Editing a nanobody against an Arthrobacter acylglycerol kinase family protein

A phenylalanine sits in a loop near the start of the target chain, offering an aromatic ring beside backbone that is free to make hydrogen bonds. It belongs to an acylglycerol kinase family protein from an unclassified Arthrobacter, and the binder is a nanobody. Every structure and binding outcome here is computed, and none comes from an assay.

The target, possibly one domain of the protein: MTTPHRFDTITIIFNPNSTGDAPTLAQELSDELVPALPGTEIRLQPTEHAGHAVDLAQKAASAPNALIVSVSGDGGYNEVVNGVMASGSDDAVCAVLAAGNANDHSRVIGRKPLA

The starting nanobody: QVQLQESGGGLVQAGGSLRLSCAASGSIFRIILAGWYRQAPGKEREQVAGISSSGNTIYADSVKGRFTISRDNDTVYLQMNSLKPEDTAVYYCAALVLTLGPPPRLDLYWGQGTQVTVSS

A model of the two together, with the target as the first chain:
């Protein structure tokens, strides 16, 4: 398990109506990665309602070598994990970028790649 | 290539402290997200703590207030205070690492793990 896991697509899922800093952090992550990774498809993907992150993550995880980043608190990341698991993908990885000053976090930065 | 190497594990009495280190080495790189995970025998691997390039942190409820994650450019640390027997596990670091050589890449790396044993 020491072989690095490369990503061809990165989808950054965030709630644009969050009362915290999630939209700003999502944009900053995209601004850091897009110029650095010209060969990687990077999507900044807002949610539109509760539960939408599940669908977005499930679809994103179907791409080969996908990384799905939730910029969220607990609820948003749980949706992303559920969506990735529902996709059945062997190689998708999800991670969380914590958002909000008052968030009480029990989170996964990344998921162990499915072997 | 980047490699992650954990250190700082060991045997400690309940109530004690340990500091884990995860040193990244290799080509020119930047750690975008990093974290500590643990796996006890017979249990699934769980996240303990995480830290972003901007310094945002996250903790599992079971360690909040006792553990502190921190980083410098090449190293990620986990300060573990008030250790309990249930903290006994192999601790792994993981990082999303951006390498800027040709071609530039973002990769997920895992360390090989360090044992933490907390005796009562």
């Amino acid at each position: 398990m020491t072989t690095p896991h490369r990503f061809d697509t990165i989808t950054i899922i965030f709630n644009p109506n969050s009362t915290g800093d999630a939209p700003t952090l999502a944009q900053e992550l995209s601004d850091e990665l897009v110029p650095a990774l010209p060969g990687t498809e990077i999507r900044l993907q807002p949610t539109e309602h509760a539960g939408h992150a599940v669908d977005l993550a499930q679809k994103a995880a179907s791409a080969p070598n996908a990384l799905i980043v939730s910029v969220s608190g607990d609820g948003g990341y749980n949706e992303v994990v559920n969506g990735v698991m529902a996709s059945g993908s062997d190689d998708a990885v999800c991670a969380v970028l914590a958002a909000g000053n008052a968030n009480d976090h029990s989170r996964v930065i990344g998921r162990k790649p499915l072997a | 290539q980047v490699q992650l190497q954990e250190s700082g594990g060991g045997l400690v009495q309940a109530g004690g402290s340990l500091r884990l280190s995860c040193a990244a080495s290799g080509s020119i790189f930047r750690i975008i997200l990093a974290g500590w995970y643990r796996q006890a025998p017979g249990k699934e691997r769980e996240q303990v703590a995480g830290i972003s390039s901007s310094g945002n942190t996250i903790y599992a409820d079971s360690v909040k207030g006792r553990f502190t994650i921190s980083r410098d450019n090449d190293t990620v640390y986990l300060q573990m205070n008030s250790l309990k027997p249930e903290d006994t596990a192999v601790y792994y670091c993981a990082a999303l690492v951006l390498t800027l050589g040709p071609p530039p890449r973002l990769d997920l790396y895992w360390g090989q793990g360090t044992q933490v044993t907390v005796s009562s």

Numbering runs sequentially along each chain, not by an antibody scheme. Initially, the binder's CDR3 loop lies against that phenylalanine, F7, while CDR1 meets the target helix bearing E32 and CDR2 reaches target A98. Each mutant is made from and compared with the working design, the best so far, which changes only when edits are kept.

L98F+Y109M is predicted to impair binding severely. In CDR3, L98 rests on target A36 and L37, and Y109 on target P4. The mutant cannot be placed reliably, so crowding by the new phenylalanine and loss of the ring against proline are only possibilities.

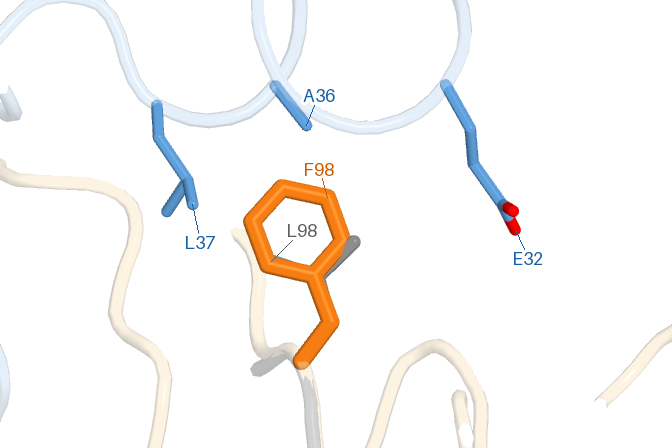
L98F overlaid on the earlier pose, with the old side chain gray, the new one orange and target E32, A36 and L37 blue. In every panel, a dashed line is a polar contact in that particular model; the text goes by what most predictions agree on, which may be fewer bonds.

Y59H+L106I is predicted to diminish binding. CDR2 position 59 only grazes the target either way. In CDR3, I106 keeps the backbone hydrogen bond to target F7 and the contact with I10, and adds packing on F7 and L37. Binder L108 loses target V93, but the contacts do not clearly explain the decline.

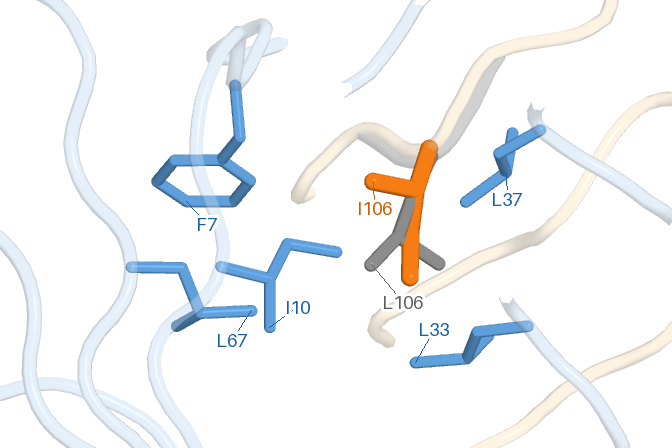
L106I beside target F7, I10, L33, L37 and L67.

For N56L+L108M, the prediction is sharply impaired binding. Leucine cannot make the side-chain hydrogen bond that CDR2's N56 offers the backbone of target A98. Flexible methionine may also fit target F7 and V93 less well than CDR3's L108. No dependable pose emerges to check either idea.

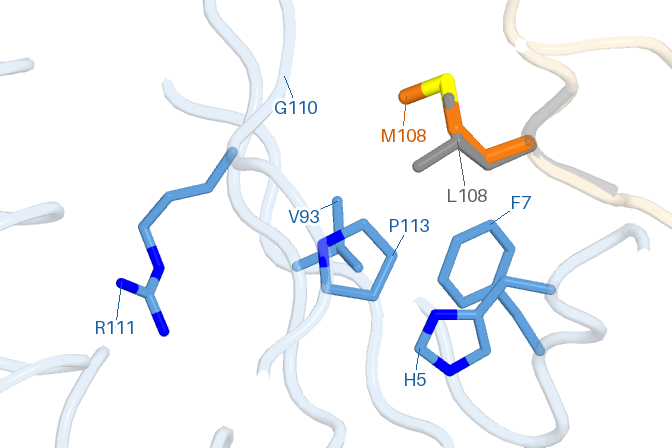
L108M overlaid on the earlier pose, with target H5, F7, V93 and G110.

R105G+D107N is predicted to improve binding and becomes the working design. Binder R105 in CDR3 lay against target R6, so glycine plausibly relieves repulsion between positive charges. N107 still rests on target P4 and R6 but lacks the aspartate's hydrogen bond to the R6 backbone, while binder P104 gains a backbone bond to R6. Either edit could be responsible.

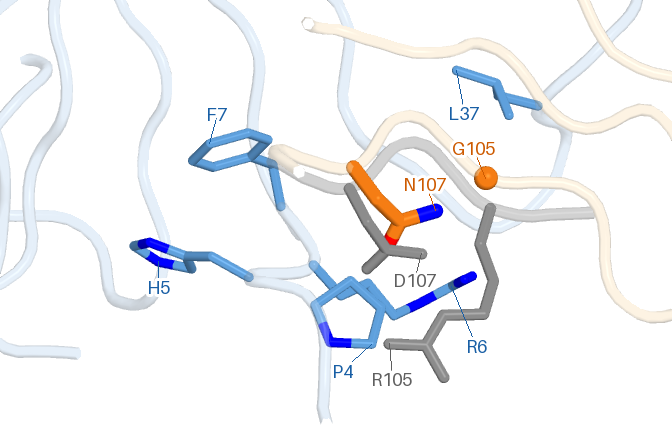
R105G and D107N with target P4, H5, R6, F7 and L37.

L98I+N107K is predicted to diminish binding greatly, and no trustworthy pose results. Isoleucine branches closer to the backbone than L98, which may spoil the fit against target L33, A36 and L37. Lysine brings positive charge to a position that touched target R6, possibly restoring repulsion.

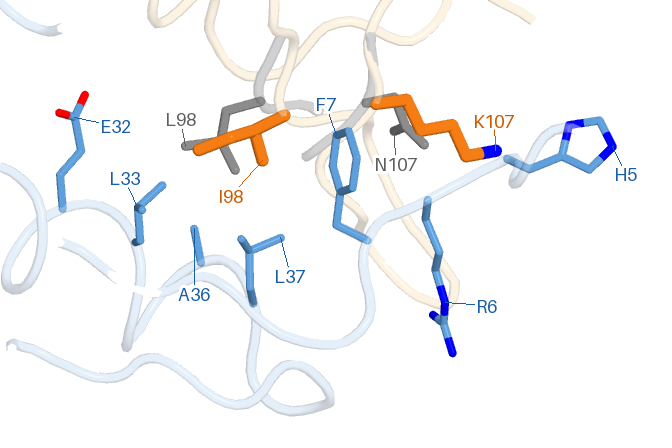
L98I and N107K near target R6, L33, A36 and L37.

The mutant N56L+L96M is predicted to impair binding badly. Binder position 56 trades its hydrogen bond to target A98 for packing on L25. In CDR3, L96 sat against target F7 and L67, whereas methionine merely brushes L67 and A95. The nanobody shifts and loses backbone bonds to target R6 and F7, which may account for much of the cost.

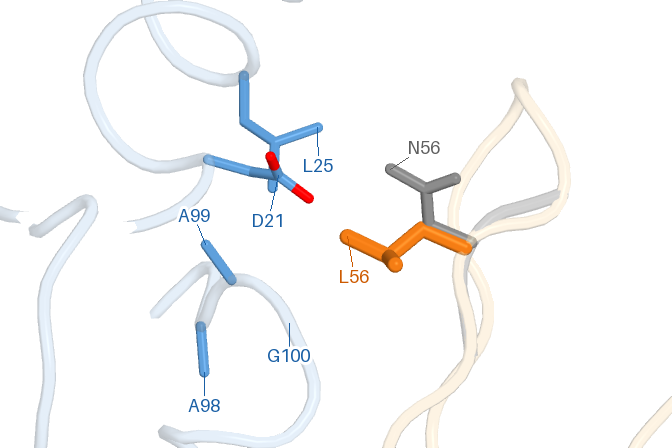
N56L near target D21, L25 and A98, with the old binder overlaid on the new pose.

R30K+S54Y is predicted to boost binding, and both edits are kept. In CDR1, lysine preserves the salt bridge to target E32 and adds packing against it. In CDR2, serine had no consistent contact, while tyrosine reaches target L25, E28 and L97 and hydrogen bonds to E32. A ring with a polar tip seems well suited to this partly oily, partly acidic patch, though the edits are not tested separately.

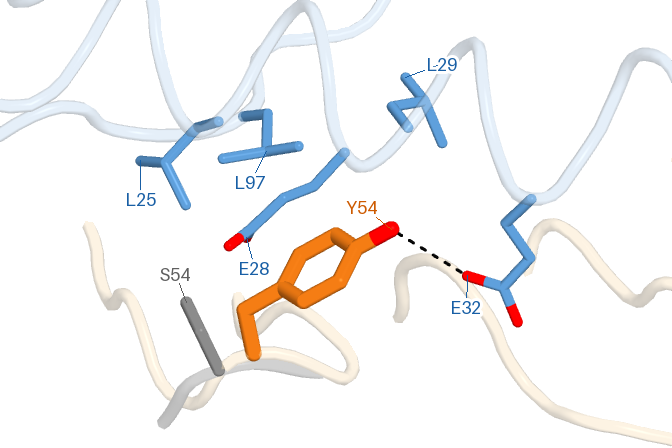
S54Y with target L25, E28, L29, E32 and L97.

N56T+I58F is predicted to impair binding. Within CDR2, threonine still touches target A98 but gives up the hydrogen bond and the contact with L97. Binder position 58 moves from target V96 and A98 to S106 and R107 as the pose changes, and binder Y54 loses target E28. The new contacts apparently do not repay these losses.

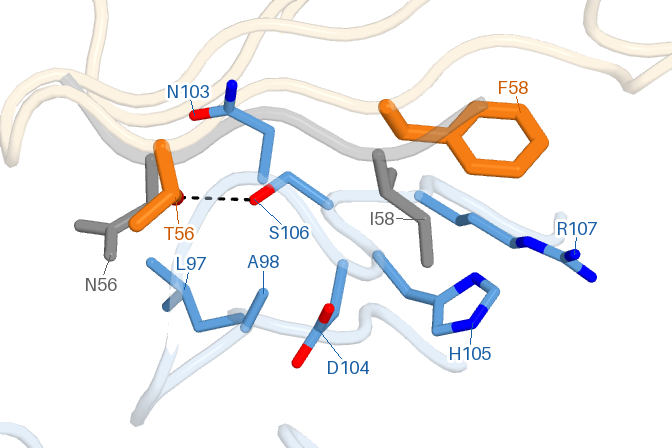
N56T and I58F near target L97, A98, S106 and R107.

With L96R+L106Y, binding is predicted to diminish steeply. These CDR3 leucines cover hydrophobic surface, L96 at target F7 and L67, and L106 at target I10. Burying a charge or a larger polar ring there is probably costly, although the mutant's position is too uncertain to tell.

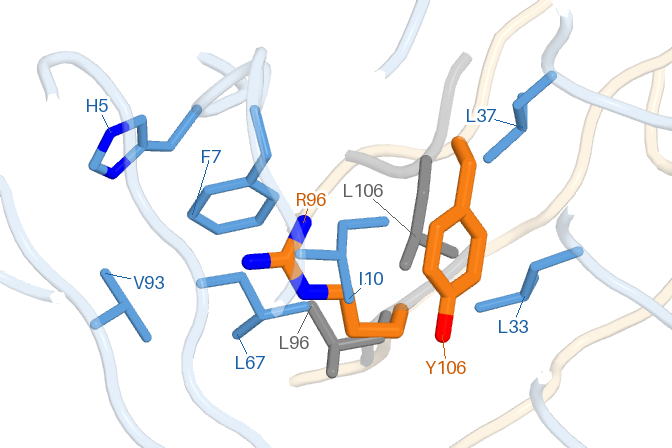
L96R and L106Y overlaid on the earlier pose, with target F7, I10, L33 and L67.

N56T+T99D is predicted to leave binding about the same, so the working design stays. Threonine again lacks the bond to target A98, and CDR3 position 99 makes no lasting contact as either residue. In the shifted pose, binder L106 gains target L33, perhaps offsetting binder Y54's loss of E28 and L96's loss of F7.

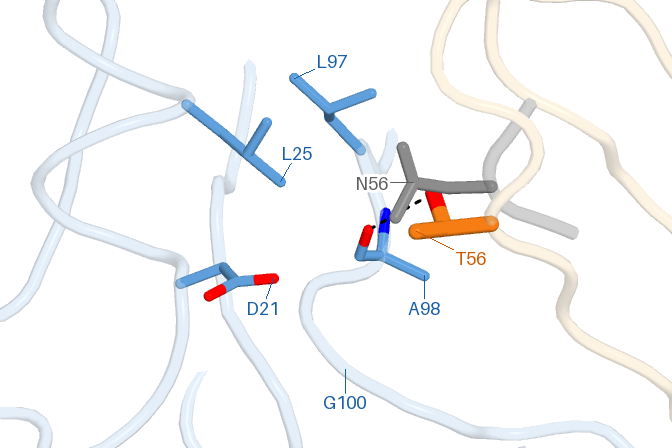
N56T beside target D21, L25, L97, A98 and G100.

I32M+Y109L is predicted to impair binding heavily. In CDR1, methionine settles against target E32, which isoleucine only skimmed. In CDR3, leucine hardly reaches target P4, and the nanobody moves. Aromatic rings often stack well on proline, so losing the tyrosine is a plausible cause, though not an isolated one.

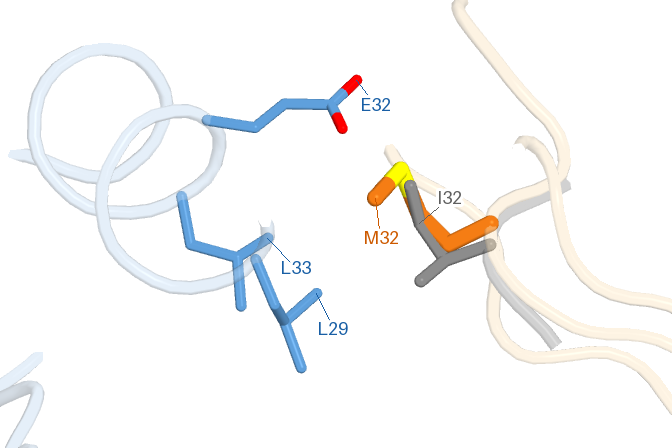
I32M with target L29, E32 and L33.

N56K+P104L is predicted to diminish binding drastically. A long, charged lysine replaces the asparagine fitted against target L97 and A98. Binder P104 has only glancing contact with target A36, L37 and P38, but its rigidity may help shape CDR3. Without a credible pose, the cause remains open.

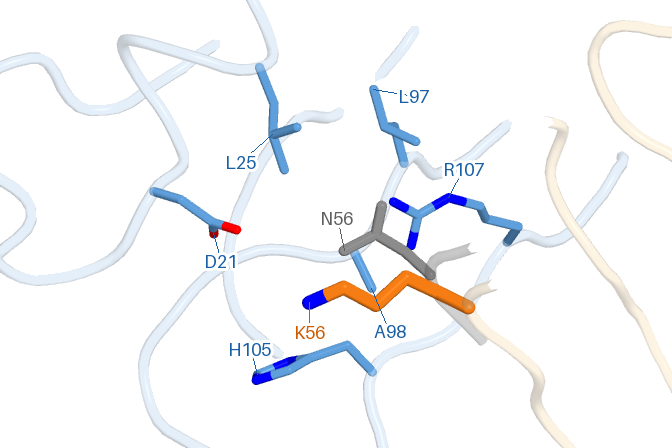
N56K near target D21, L25, L97, A98, H105 and R107.

The pair N56I+L106W is predicted to impair binding severely. Isoleucine has no polar side chain to offer the backbone of target A98, and tryptophan may be too large for the leucine's place beside target I10. The modelled complex is again too uncertain to read.

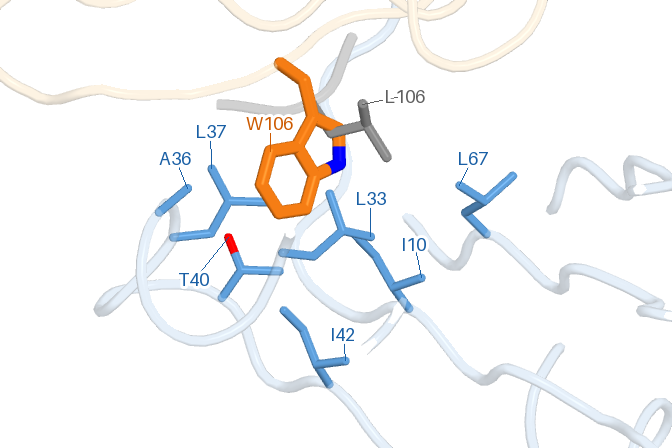
L106W overlaid on the earlier pose, with target I10, L33, L37 and L67.

Y54S+L108M is predicted to diminish binding sharply, with no reliable placement. Serine removes the ring spanning target L25, E28 and L97, and methionine replaces the leucine on target F7 and V93. Both mutants carrying L108M fare badly, but each also removes a CDR2 side chain that contacts the target.

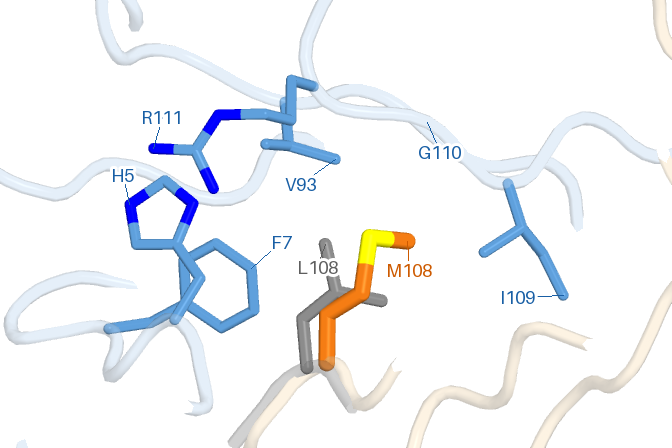
L108M near target H5, F7, V93 and I109.

For Y54L+L106I, the prediction is greatly impaired binding. Leucine at binder position 54 keeps target L25 but loses E28, L97 and the hydrogen bond to E32. Binder I106 adds packing on target F7 and L37 and a backbone bond to F7, while binder L98 loses target L33. As before, extra contacts at I106 do not make a better design.

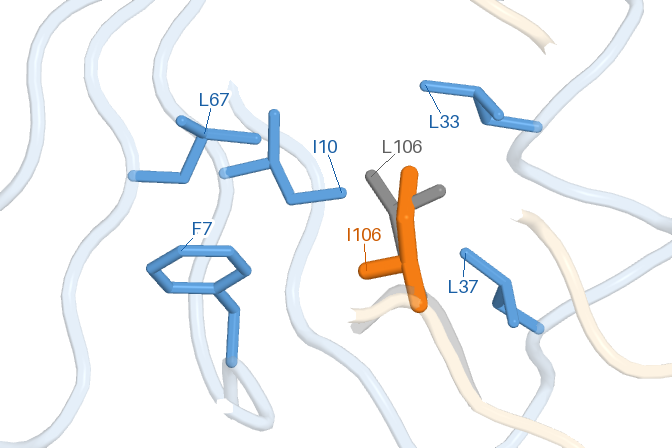
L106I with target F7, I10, L33, L37 and L67.

I32L+N56S is predicted to diminish binding. Binder position 32 stays at the fringe of the target helix, and serine retains the hydrogen bond to target A98 while losing L97. That lost packing may matter, but these modest changes offer no firm explanation.

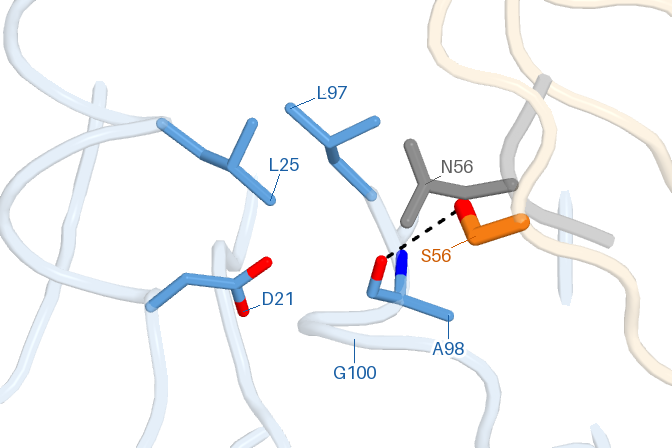
N56S beside target D21, L25, L97, A98 and G100.

I58F+T99D is predicted to improve binding and is kept. Binder position 58 leaves target V96 and A98 for S106 and R107, where a ring could lie against the arginine, while binder D99 finds no stable partner. The pose shifts, bringing binder L106 onto target L33 and L67 and binder L98 onto E32, although Y54 retains only target L25. Fuller CDR3 packing may explain the gain. Each edit appeared earlier with N56T without improvement, so their effects seem to depend on context.

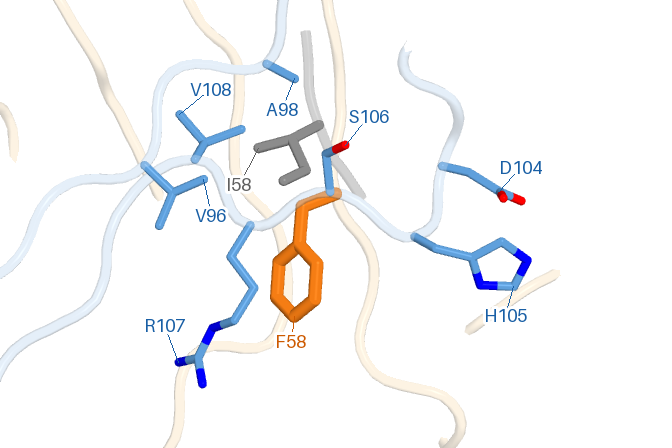
I58F with target V96, A98, S106 and R107.

This last mutant is the best design overall, combining R30K+S54Y+I58F+T99D+R105G+D107N. It is predicted to bind far better than the start, with a confidently modelled interface.

Its sequence: QVQLQESGGGLVQAGGSLRLSCAASGSIFKIILAGWYRQAPGKEREQVAGISSYGNTFYADSVKGRFTISRDNDTVYLQMNSLKPEDTAVYYCAALVLDLGPPPGLNLYWGQGTQVTVSS

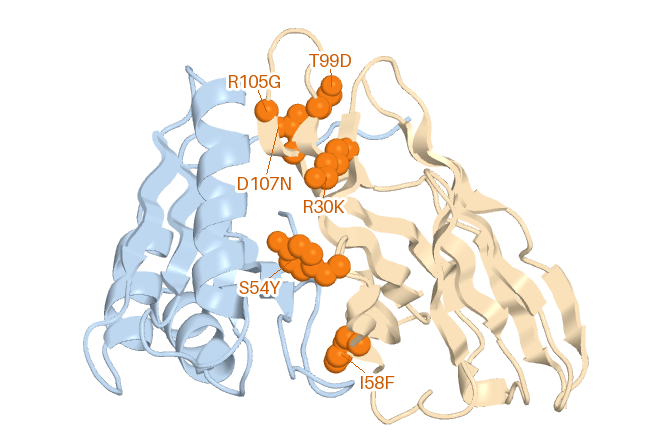
The final complex, with the target pale blue, the binder pale orange and side chains that differ from the start as orange spheres.

The predictions favor a binder whose CDR3 lays leucines across the target's hydrophobic surface: binder L96 on L67, L98 on L33, A36 and L37, L106 on I10, L33 and L67, and L108 on F7, with a backbone bond to target H5. Binder Y109 covers target P4. Every mutant altering one of these positions fares worse, though always with a second edit present. Near target R6, the favored pair is uncharged, glycine at binder position 105 and asparagine at 107.

Elsewhere on the binder, the predictions favor a positive residue at 30 facing target E32, tyrosine at 54 against target L25 and, together with D99, phenylalanine at 58 against target S106 and R107. Framework Y37 and Q47, never edited, hold target I109. Asparagine is the safest choice at binder position 56, since no replacement accompanies an improvement, even though its bond to target A98 is absent from the final interface. The changes to avoid, by these predictions, are positive charge near target R6, charged, bulkier or differently shaped substitutes for those CDR3 leucines, and loss of the binder's rings at 54 and 109.